Substitutions in a nanobody against a Bacteroidales clan AA aspartic protease

The starting design was a 112-residue nanobody (VHH) modelled against a clan AA aspartic protease from a Bacteroidales bacterium, possibly a single domain of that protein. All structures and binding effects here are a prediction model's estimates, and none was measured.

Target sequence: MEVIIPIEIVQLEDEHNLHPIVDAKLNGEPIRLVVDTGASHTCIDRKNVKSLIKKNPEDVTNDVVMGIGSRSMKNTILTIKEISIGDLIINDYPVVALKITHINKALKLLGLHAINGLLGSDILFKYNAIIDYKNRCLTFNI

Starting nanobody: EVQLVESGGGLVQAGGSLRLSCVASGISLRNYALAWYRQPPGNERDWVATIVRTSAVYADSVKGRFTVSRDNAKNTLYLQMNSLEPEDTATYYCWDINDKIWGQGTLVTVSS

Folding the sequences together gives this model.
Amino acid sequence: MEVIIPIEIVQLEDEHNLHPIVDAKLNGEPIRLVVDTGASHTCIDRKNVKSLIKKNPEDVTNDVVMGIGSRSMKNTILTIKEISIGDLIINDYPVVALKITHINKALKLLGLHAINGLLGSDILFKYNAIIDYKNRCLTFNI
Amino acid sequence: EVQLVESGGGLVQAGGSLRLSCVASGISLRNYALAWYRQPPGNERDWVATIVRTSAVYADSVKGRFTVSRDNAKNTLYLQMNSLEPEDTATYYCWDINDKIWGQGTLVTVSS
């Protein structure tokens, strides 16, 4: 079964720094994710996590505050009740809460809309993703 | 057998508008991922737009001028082309991303 979602290609800084952006939802709230094969874990902007907890505290479970990967970073792992990307529905999924202010500051200087996180190789690999630059879509094979 | 048939092409002056149609048979387009491509004379096919359900993305060269839509009751994909430029001259194809099927194409010629 294929799930297909359109992607927007956004250029950052130089002409070869191209990033696919996909629209998704966390517990029904719209978010924008950069498709990032270099990210080991799917990450959500700390501001979005705070907003989700405030609106529906029972839909987010705090697991642990610990460093993941870089020793210069401290991250919170949170279990999100529902992540949807088109027709792909993922329940009770751990994500890393991350501060991405620097990325969004750069996007704002280019007149581009903010992003809310990174769609990492954890989800991309688990659901057999195909990034289709030609057709401007992301395909999951479930 | 799945088939896609484009129509609505023709000759138009710069600044004009055309609406292209792509009628599908053998399938229901309701949940399909669909795209428009165009092939300028002597060139390769270039991506124009992709639509999945109600979400669409567009090539920078057509953004703000072209709109993709669908009518599921008529099993038809549309491309509304406004503010046409001579550089829009091409054969336009609809593409079924799910089944990997091309239509036959419809020629659009934009004169100065």

Residues are numbered sequentially along each chain, without an antibody numbering scheme. The nanobody sat across the target's N-terminal strand and a loop near its C-terminus. At the strand end, binder A33 in CDR1 rested on target I4. In CDR2, V52 covered target I4 and P6, S55 met P6, and V57 lay against P6 and I7, while R53 formed a salt bridge with target D87 in a nearby loop.

The other half of the site centred on target N135. It made hydrogen bonds with binder Y37 (framework) and W95 (CDR3), its backbone bonded to T50 (CDR2), and I97 (CDR3) leaned against it. Binder Y37 also lay along target K134 and bonded to its backbone, and framework W47 rested on target R136. Each mutant was made from, and compared with, the best design at that point, called the parent. All substitutions were in the binder.

Mutant 1. The complex bearing I97→T was predicted to be much looser than that of the parent. In CDR3, I97 had pressed against target N135, whereas the mutant could not be placed on the target with confidence. Threonine keeps the β-branch but is shorter and polar, so the loss of nonpolar cover beside the N135 hydrogen bonds was a plausible cause. The starting design remained the parent.

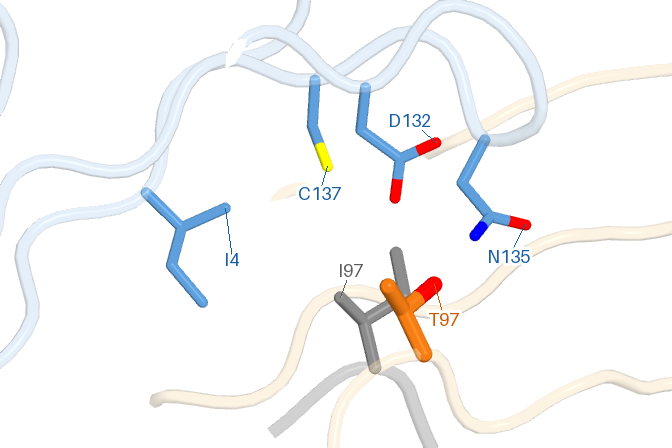
I97→T near target I4, N135 and C137, with the old side chain in gray, the new one in orange and target residues in blue. Only one of the repeated predictions is pictured each time, with dashes for its possible hydrogen bonds; the description keeps to bonds found in a majority of the models.

Mutant 2. V57→I was expected to leave the nanobody far less able to bind. V57 in CDR2 had fitted against target P6 and I7, and no reliable binding mode emerged with isoleucine. The substitution adds just one methylene group and keeps the hydrophobic character, which suggested a snug spot with little spare room. It was not kept.

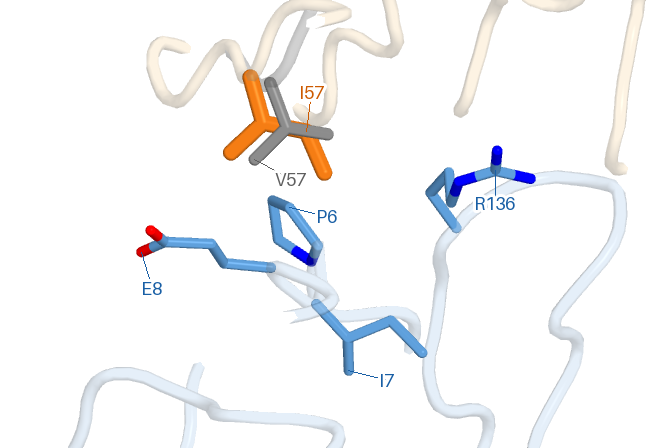
V57→I beside target P6, I7, E8 and R136.

Mutant 3. Following R53→N and S55→M in CDR2, together with W95→S and I97→Y in CDR3, predicted binding was reduced. The old residues had supplied the salt bridge to target D87, a contact with P6, and a hydrogen bond and close fit at N135. The mutant's placement was too uncertain to assign new contacts. Asparagine has no charge to pair with D87, and serine lacks the reach of tryptophan, while methionine and tyrosine add bulk. Any of these could have contributed, and the parent stood.

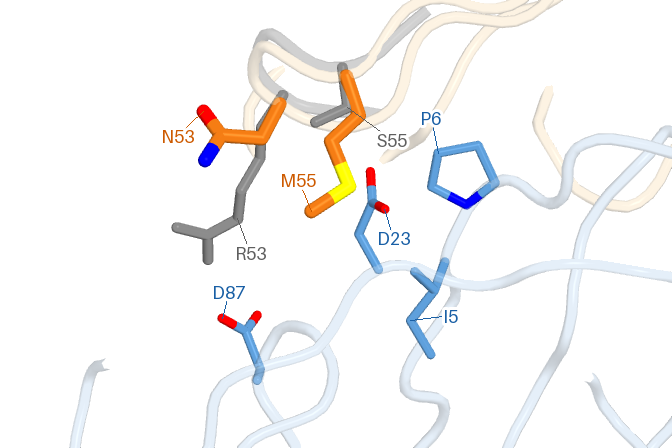
S55→M and R53→N, laid onto the parent's pose, with target I5, P6, D23 and D87.

Mutant 4. Set against the parent, the CDR2 mutant with V52→T and R53→K was computed to bind better. V52 had covered target I4 and P6, and T52 kept both while also reaching I5. K53 preserved the salt bridge to target D87, although binder S55 slipped out of steady contact with P6. Threonine has nearly the shape of valine, with a hydroxyl that may suit a partly exposed strand, and lysine retains the positive charge. Their contributions could not be separated. This mutant became the parent.

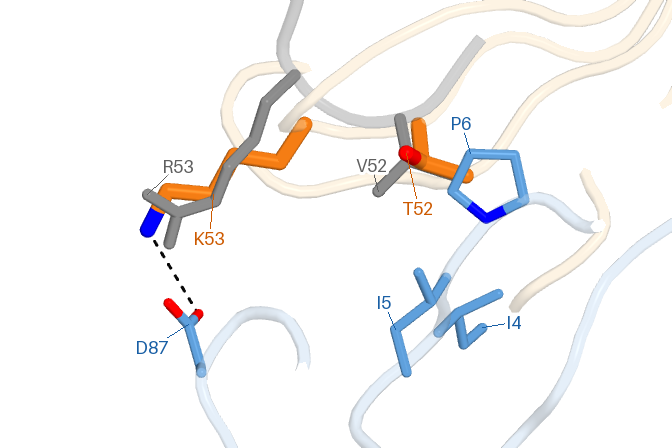
V52→T and R53→K with target I4, I5, P6 and D87.

Mutant 5. Applied together, R30→K and Y32→R in CDR1 and N98→Q and D99→E in CDR3 were predicted to benefit binding. Positions 30, 32 and 99 had no lasting contact with the target before or after. N98 had only grazed target E2 and I4, whereas Q98 hydrogen-bonded to E2 and lay against I4. Glutamine's extra methylene plausibly brought the amide within reach and added nonpolar surface. That was the visible difference, but it was not tested alone, and the other substitutions could have acted indirectly. All four were carried forward.

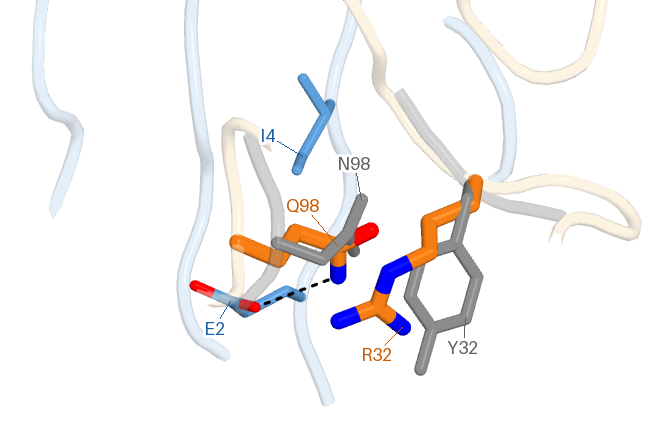
N98→Q and Y32→R, with target E2 and I4.

Mutant 6. With A33→I in CDR1 and S55→L in CDR2, the modelled complex was likely much looser than the parent's. A33 had sat directly on target I4, and S55 had merely brushed P6. The mutant found no dependable position on the target. Both substitutions put a large branched group where a small one had been, so crowding against the strand was a reasonable guess, though either could have been responsible. Neither was kept.

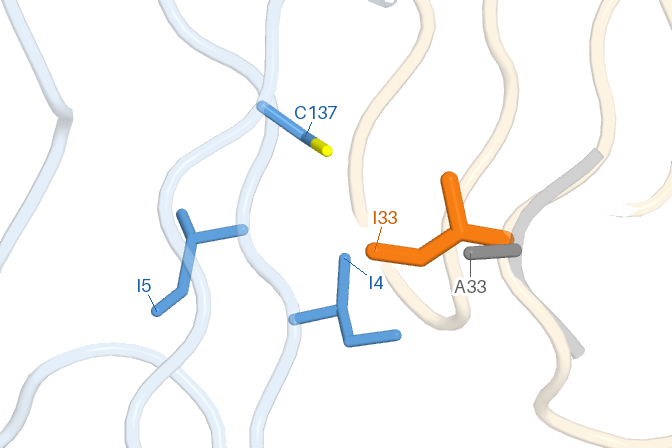
A33→I, laid onto the parent's pose, with target I4, I5 and C137.

Mutant 7. K30→S was predicted to leave the nanobody about as able to bind as before. Neither lysine nor serine at this CDR1 position engaged the target in any steady way. Removing both length and charge made little difference, as would be expected of a side chain outside the interface. The parent kept K30.

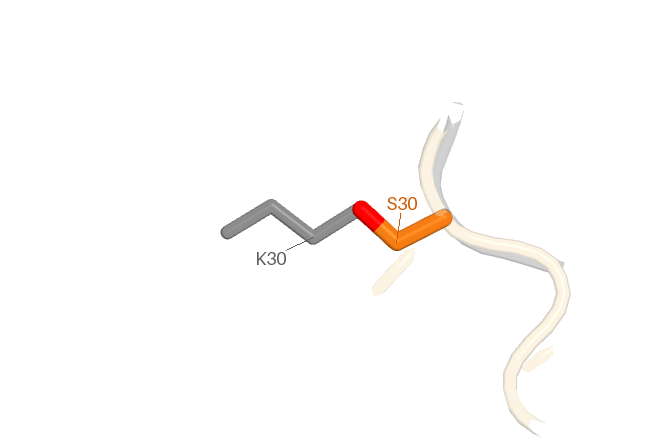
K30→S, with no target residue close enough to be drawn.

Mutant 8. After T50→V, T52→N, S55→I and V57→S, all in CDR2, computed binding fell sharply. In the parent, T50 had bonded to the backbone of target N135, T52 had spanned I4 to P6, S55 had skimmed P6 and V57 had rested on it. The mutant's contacts could not be read with confidence. Valine cannot make the threonine's side-chain hydrogen bond, asparagine and serine offer less nonpolar surface to the strand, and isoleucine enlarges position 55. No single cause could be identified, and the set was dropped.

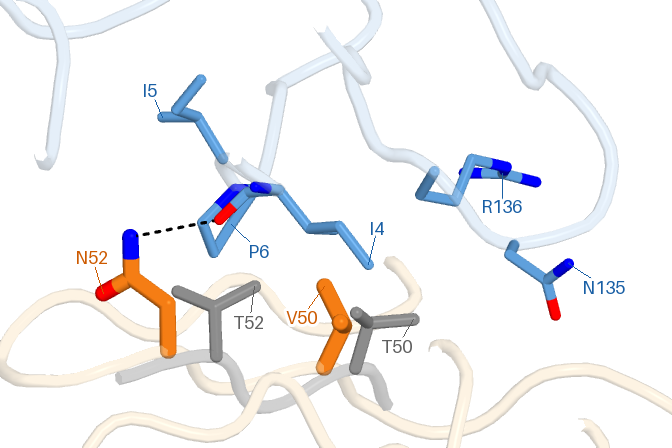
T52→N and T50→V with target I4, I5, P6, N135 and R136.

Mutant 9. Compared with the parent, K53→E was inferior in predicted binding. K53 in CDR2 had lain against target D87 and formed a salt bridge with it, while E53 held no steady contact with the target. A carboxylate cannot pair with an aspartate and would tend to be repelled by it. This single substitution therefore supported a role for the positive charge, and K53 was retained.

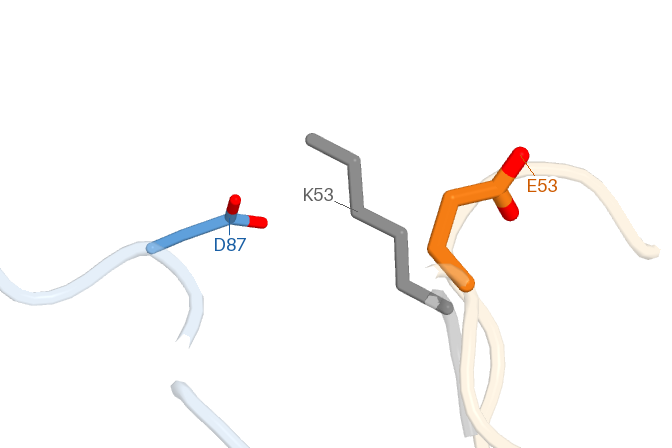
K53→E with target D87.

Mutant 10. T50→A was predicted to be highly detrimental to binding. T50 in CDR2 had hydrogen-bonded to the backbone of target N135, and the alanine mutant did not settle into a trustworthy pose. Alanine removes both the hydroxyl and a methyl group. The valine in mutant 8 had also lacked the hydroxyl, so both results were consistent with a need for that bond, although lost bulk could have mattered here too. The parent was unchanged.

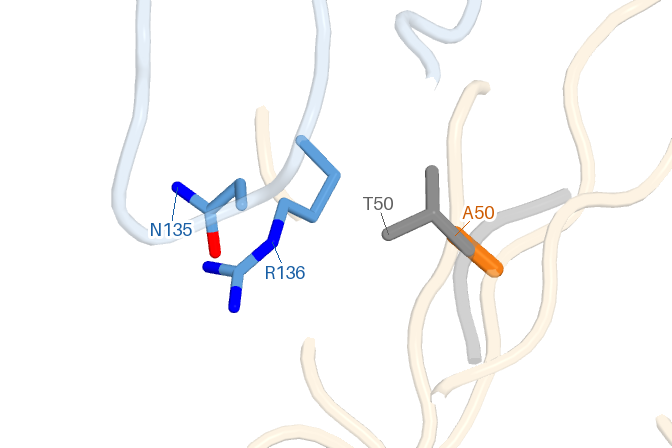
T50→A, laid onto the parent's pose, with target N135 and R136.

Mutant 11. The complex bearing S55→G was modelled as likely tighter than the parent's. Both serine and glycine made only glancing contact with target P6, so the contacts did not explain the gain. Glycine allows backbone angles that other residues disfavor and may have eased the CDR2 turn. That reading fitted the poorer mutants with methionine, leucine or isoleucine here, though each had carried other substitutions. The G55 mutant became the parent.

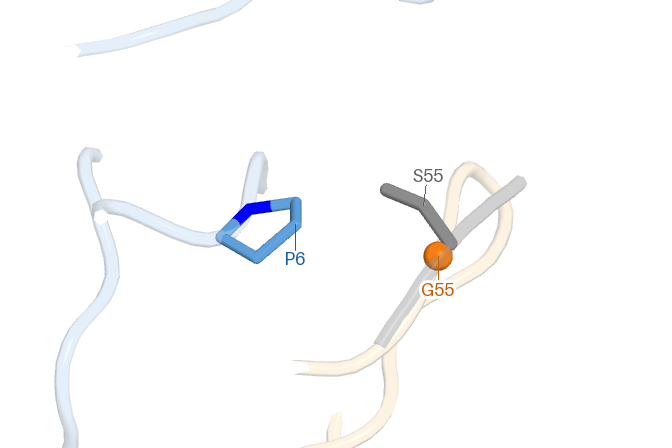
S55→G beside target P6.

Mutant 12. K53→S, T54→P and V57→L in CDR2, combined with I97→T in CDR3, were expected to leave the nanobody much less able to bind. In the parent, K53 had paired with target D87, T54 had lightly touched I5, P6 and G86, V57 had met P6, and I97 had lain against N135 and C137. No convincing placement was obtained for the mutant. I97→T had already been very unfavorable alone and might have sufficed. The lost charge, a proline constraining the loop and a larger residue at 57 could each have added to it. None was carried forward.

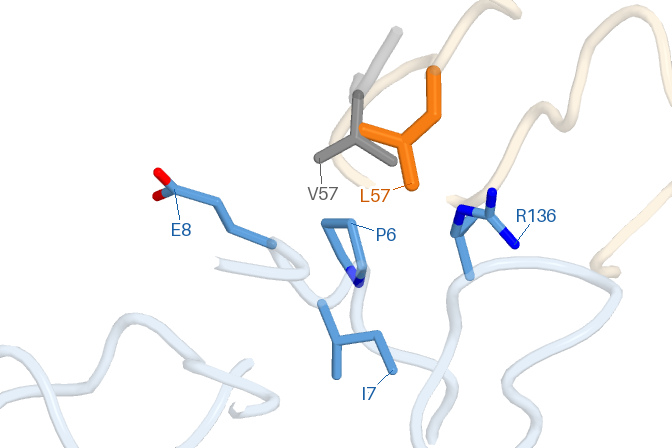
V57→L with target P6, I7, E8 and R136.

Mutant 13. Following T52→I and V57→Y in CDR2, predicted binding was greatly reduced. T52 had lain along target I4, I5 and P6, with V57 also against P6, but the mutant's position was left uncertain. Both replacements were larger, and even isoleucine at 57 had been poorly tolerated. Overfilling the space around P6 seemed the likeliest explanation, without showing which substitution mattered more. The parent stood.

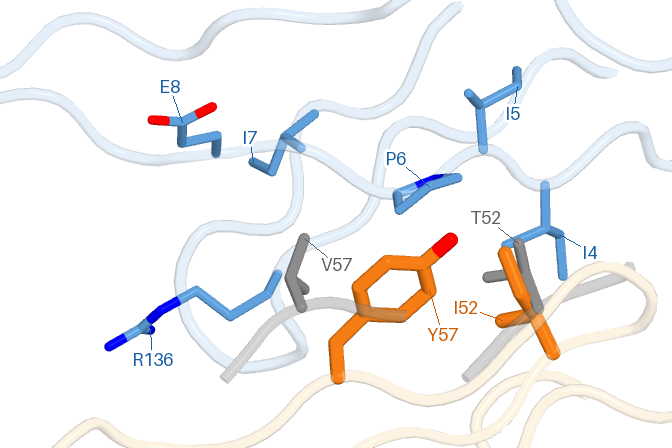
T52→I and V57→Y with target I4, I5, P6, I7, E8 and R136.

Mutant 14. Set against the parent, the mutant with N31→G and R32→K in CDR1, T52→V in CDR2 and Q98→N in CDR3 was far inferior in computed binding. Positions 31 and 32 remained without steady target contacts, and V52 met target I4, I5 and P6 as T52 had. N98 kept the hydrogen bond to target E2 but lost the contact with I4. These small differences did not readily account for so large a drop. The reversals at 52 and 98, or a more flexible CDR1, might have contributed. The set was discarded.

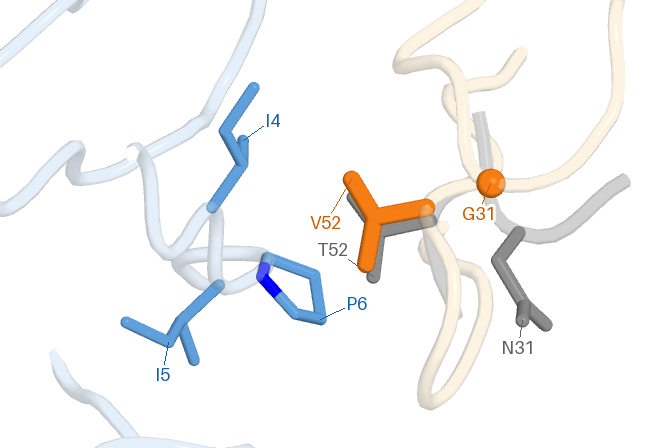
T52→V and N31→G, with target I4, I5 and P6.

Mutant 15. Applied to CDR2, T52→V, K53→R, G55→T and A56→T were predicted to be strongly detrimental. V52 held target I4 and P6 but lost I5. R53 kept the salt bridge to D87 without lysine's additional close contact. T55 pressed on P6, which glycine had only skimmed, and T56 lost alanine's faint touch there. More contact at 55 thus came with no overall benefit. The mutant undid the substitutions of mutant 4 and replaced the glycine of mutant 11, and either could have contributed to the loss. It was not kept.

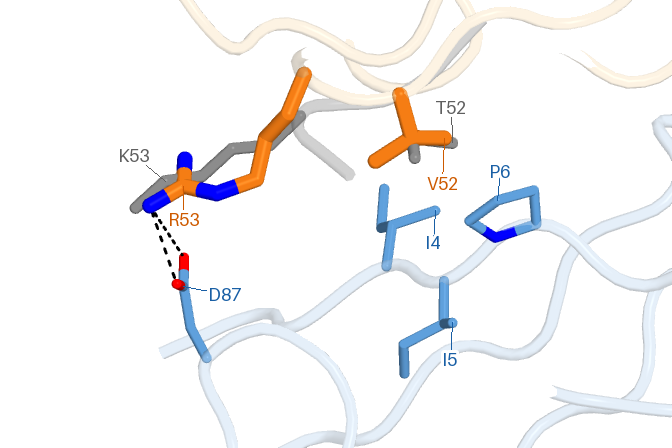
T52→V and K53→R with target I4, I5, P6 and D87.

The best design overall was mutant 11, which carried R30→K, Y32→R, V52→T, R53→K, S55→G, N98→Q and D99→E. It was predicted to bind far better than the starting design, although confidence in its modelled interface was only moderate.

Final nanobody: EVQLVESGGGLVQAGGSLRLSCVASGISLKNRALAWYRQPPGNERDWVATITKTGAVYADSVKGRFTVSRDNAKNTLYLQMNSLEPEDTATYYCWDIQEKIWGQGTLVTVSS

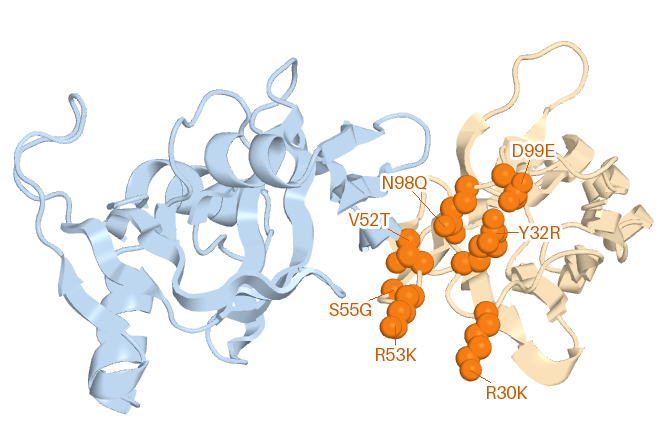
The whole final complex, with the target in pale blue, the binder in pale orange and the side chains that differ from the start as orange spheres.

For this target, the predictions favored compact side chains along the strand from I4 to P6: binder A33 on I4, T52 across I4 to P6, and V57 on P6, with glycine at 55. Around target N135 they favored the hydroxyl of binder T50 and the nonpolar bulk of I97, which also reached C137. Binder Y37 and W95 supplied further hydrogen bonds to N135, and W47 covered target R136, though none of these aromatics was tested alone. At the edges, the favored designs offered a positive residue at 53 to target D87 and a glutamine at 98 to target E2 and I4. Lysine at 53, threonine at 52 and glutamine at 98 were each supported only in combination, and position 30 appeared indifferent.

The predictions argued against a negative charge facing D87, trimming T50 or I97, and enlarging V57 even slightly. Larger residues at 33, 52 and 55 also fared poorly, though always alongside other substitutions. Overall, they favored a close fit to the strand with the bonds to the N135 loop intact, and extra hydrophobic bulk brought no predicted gain.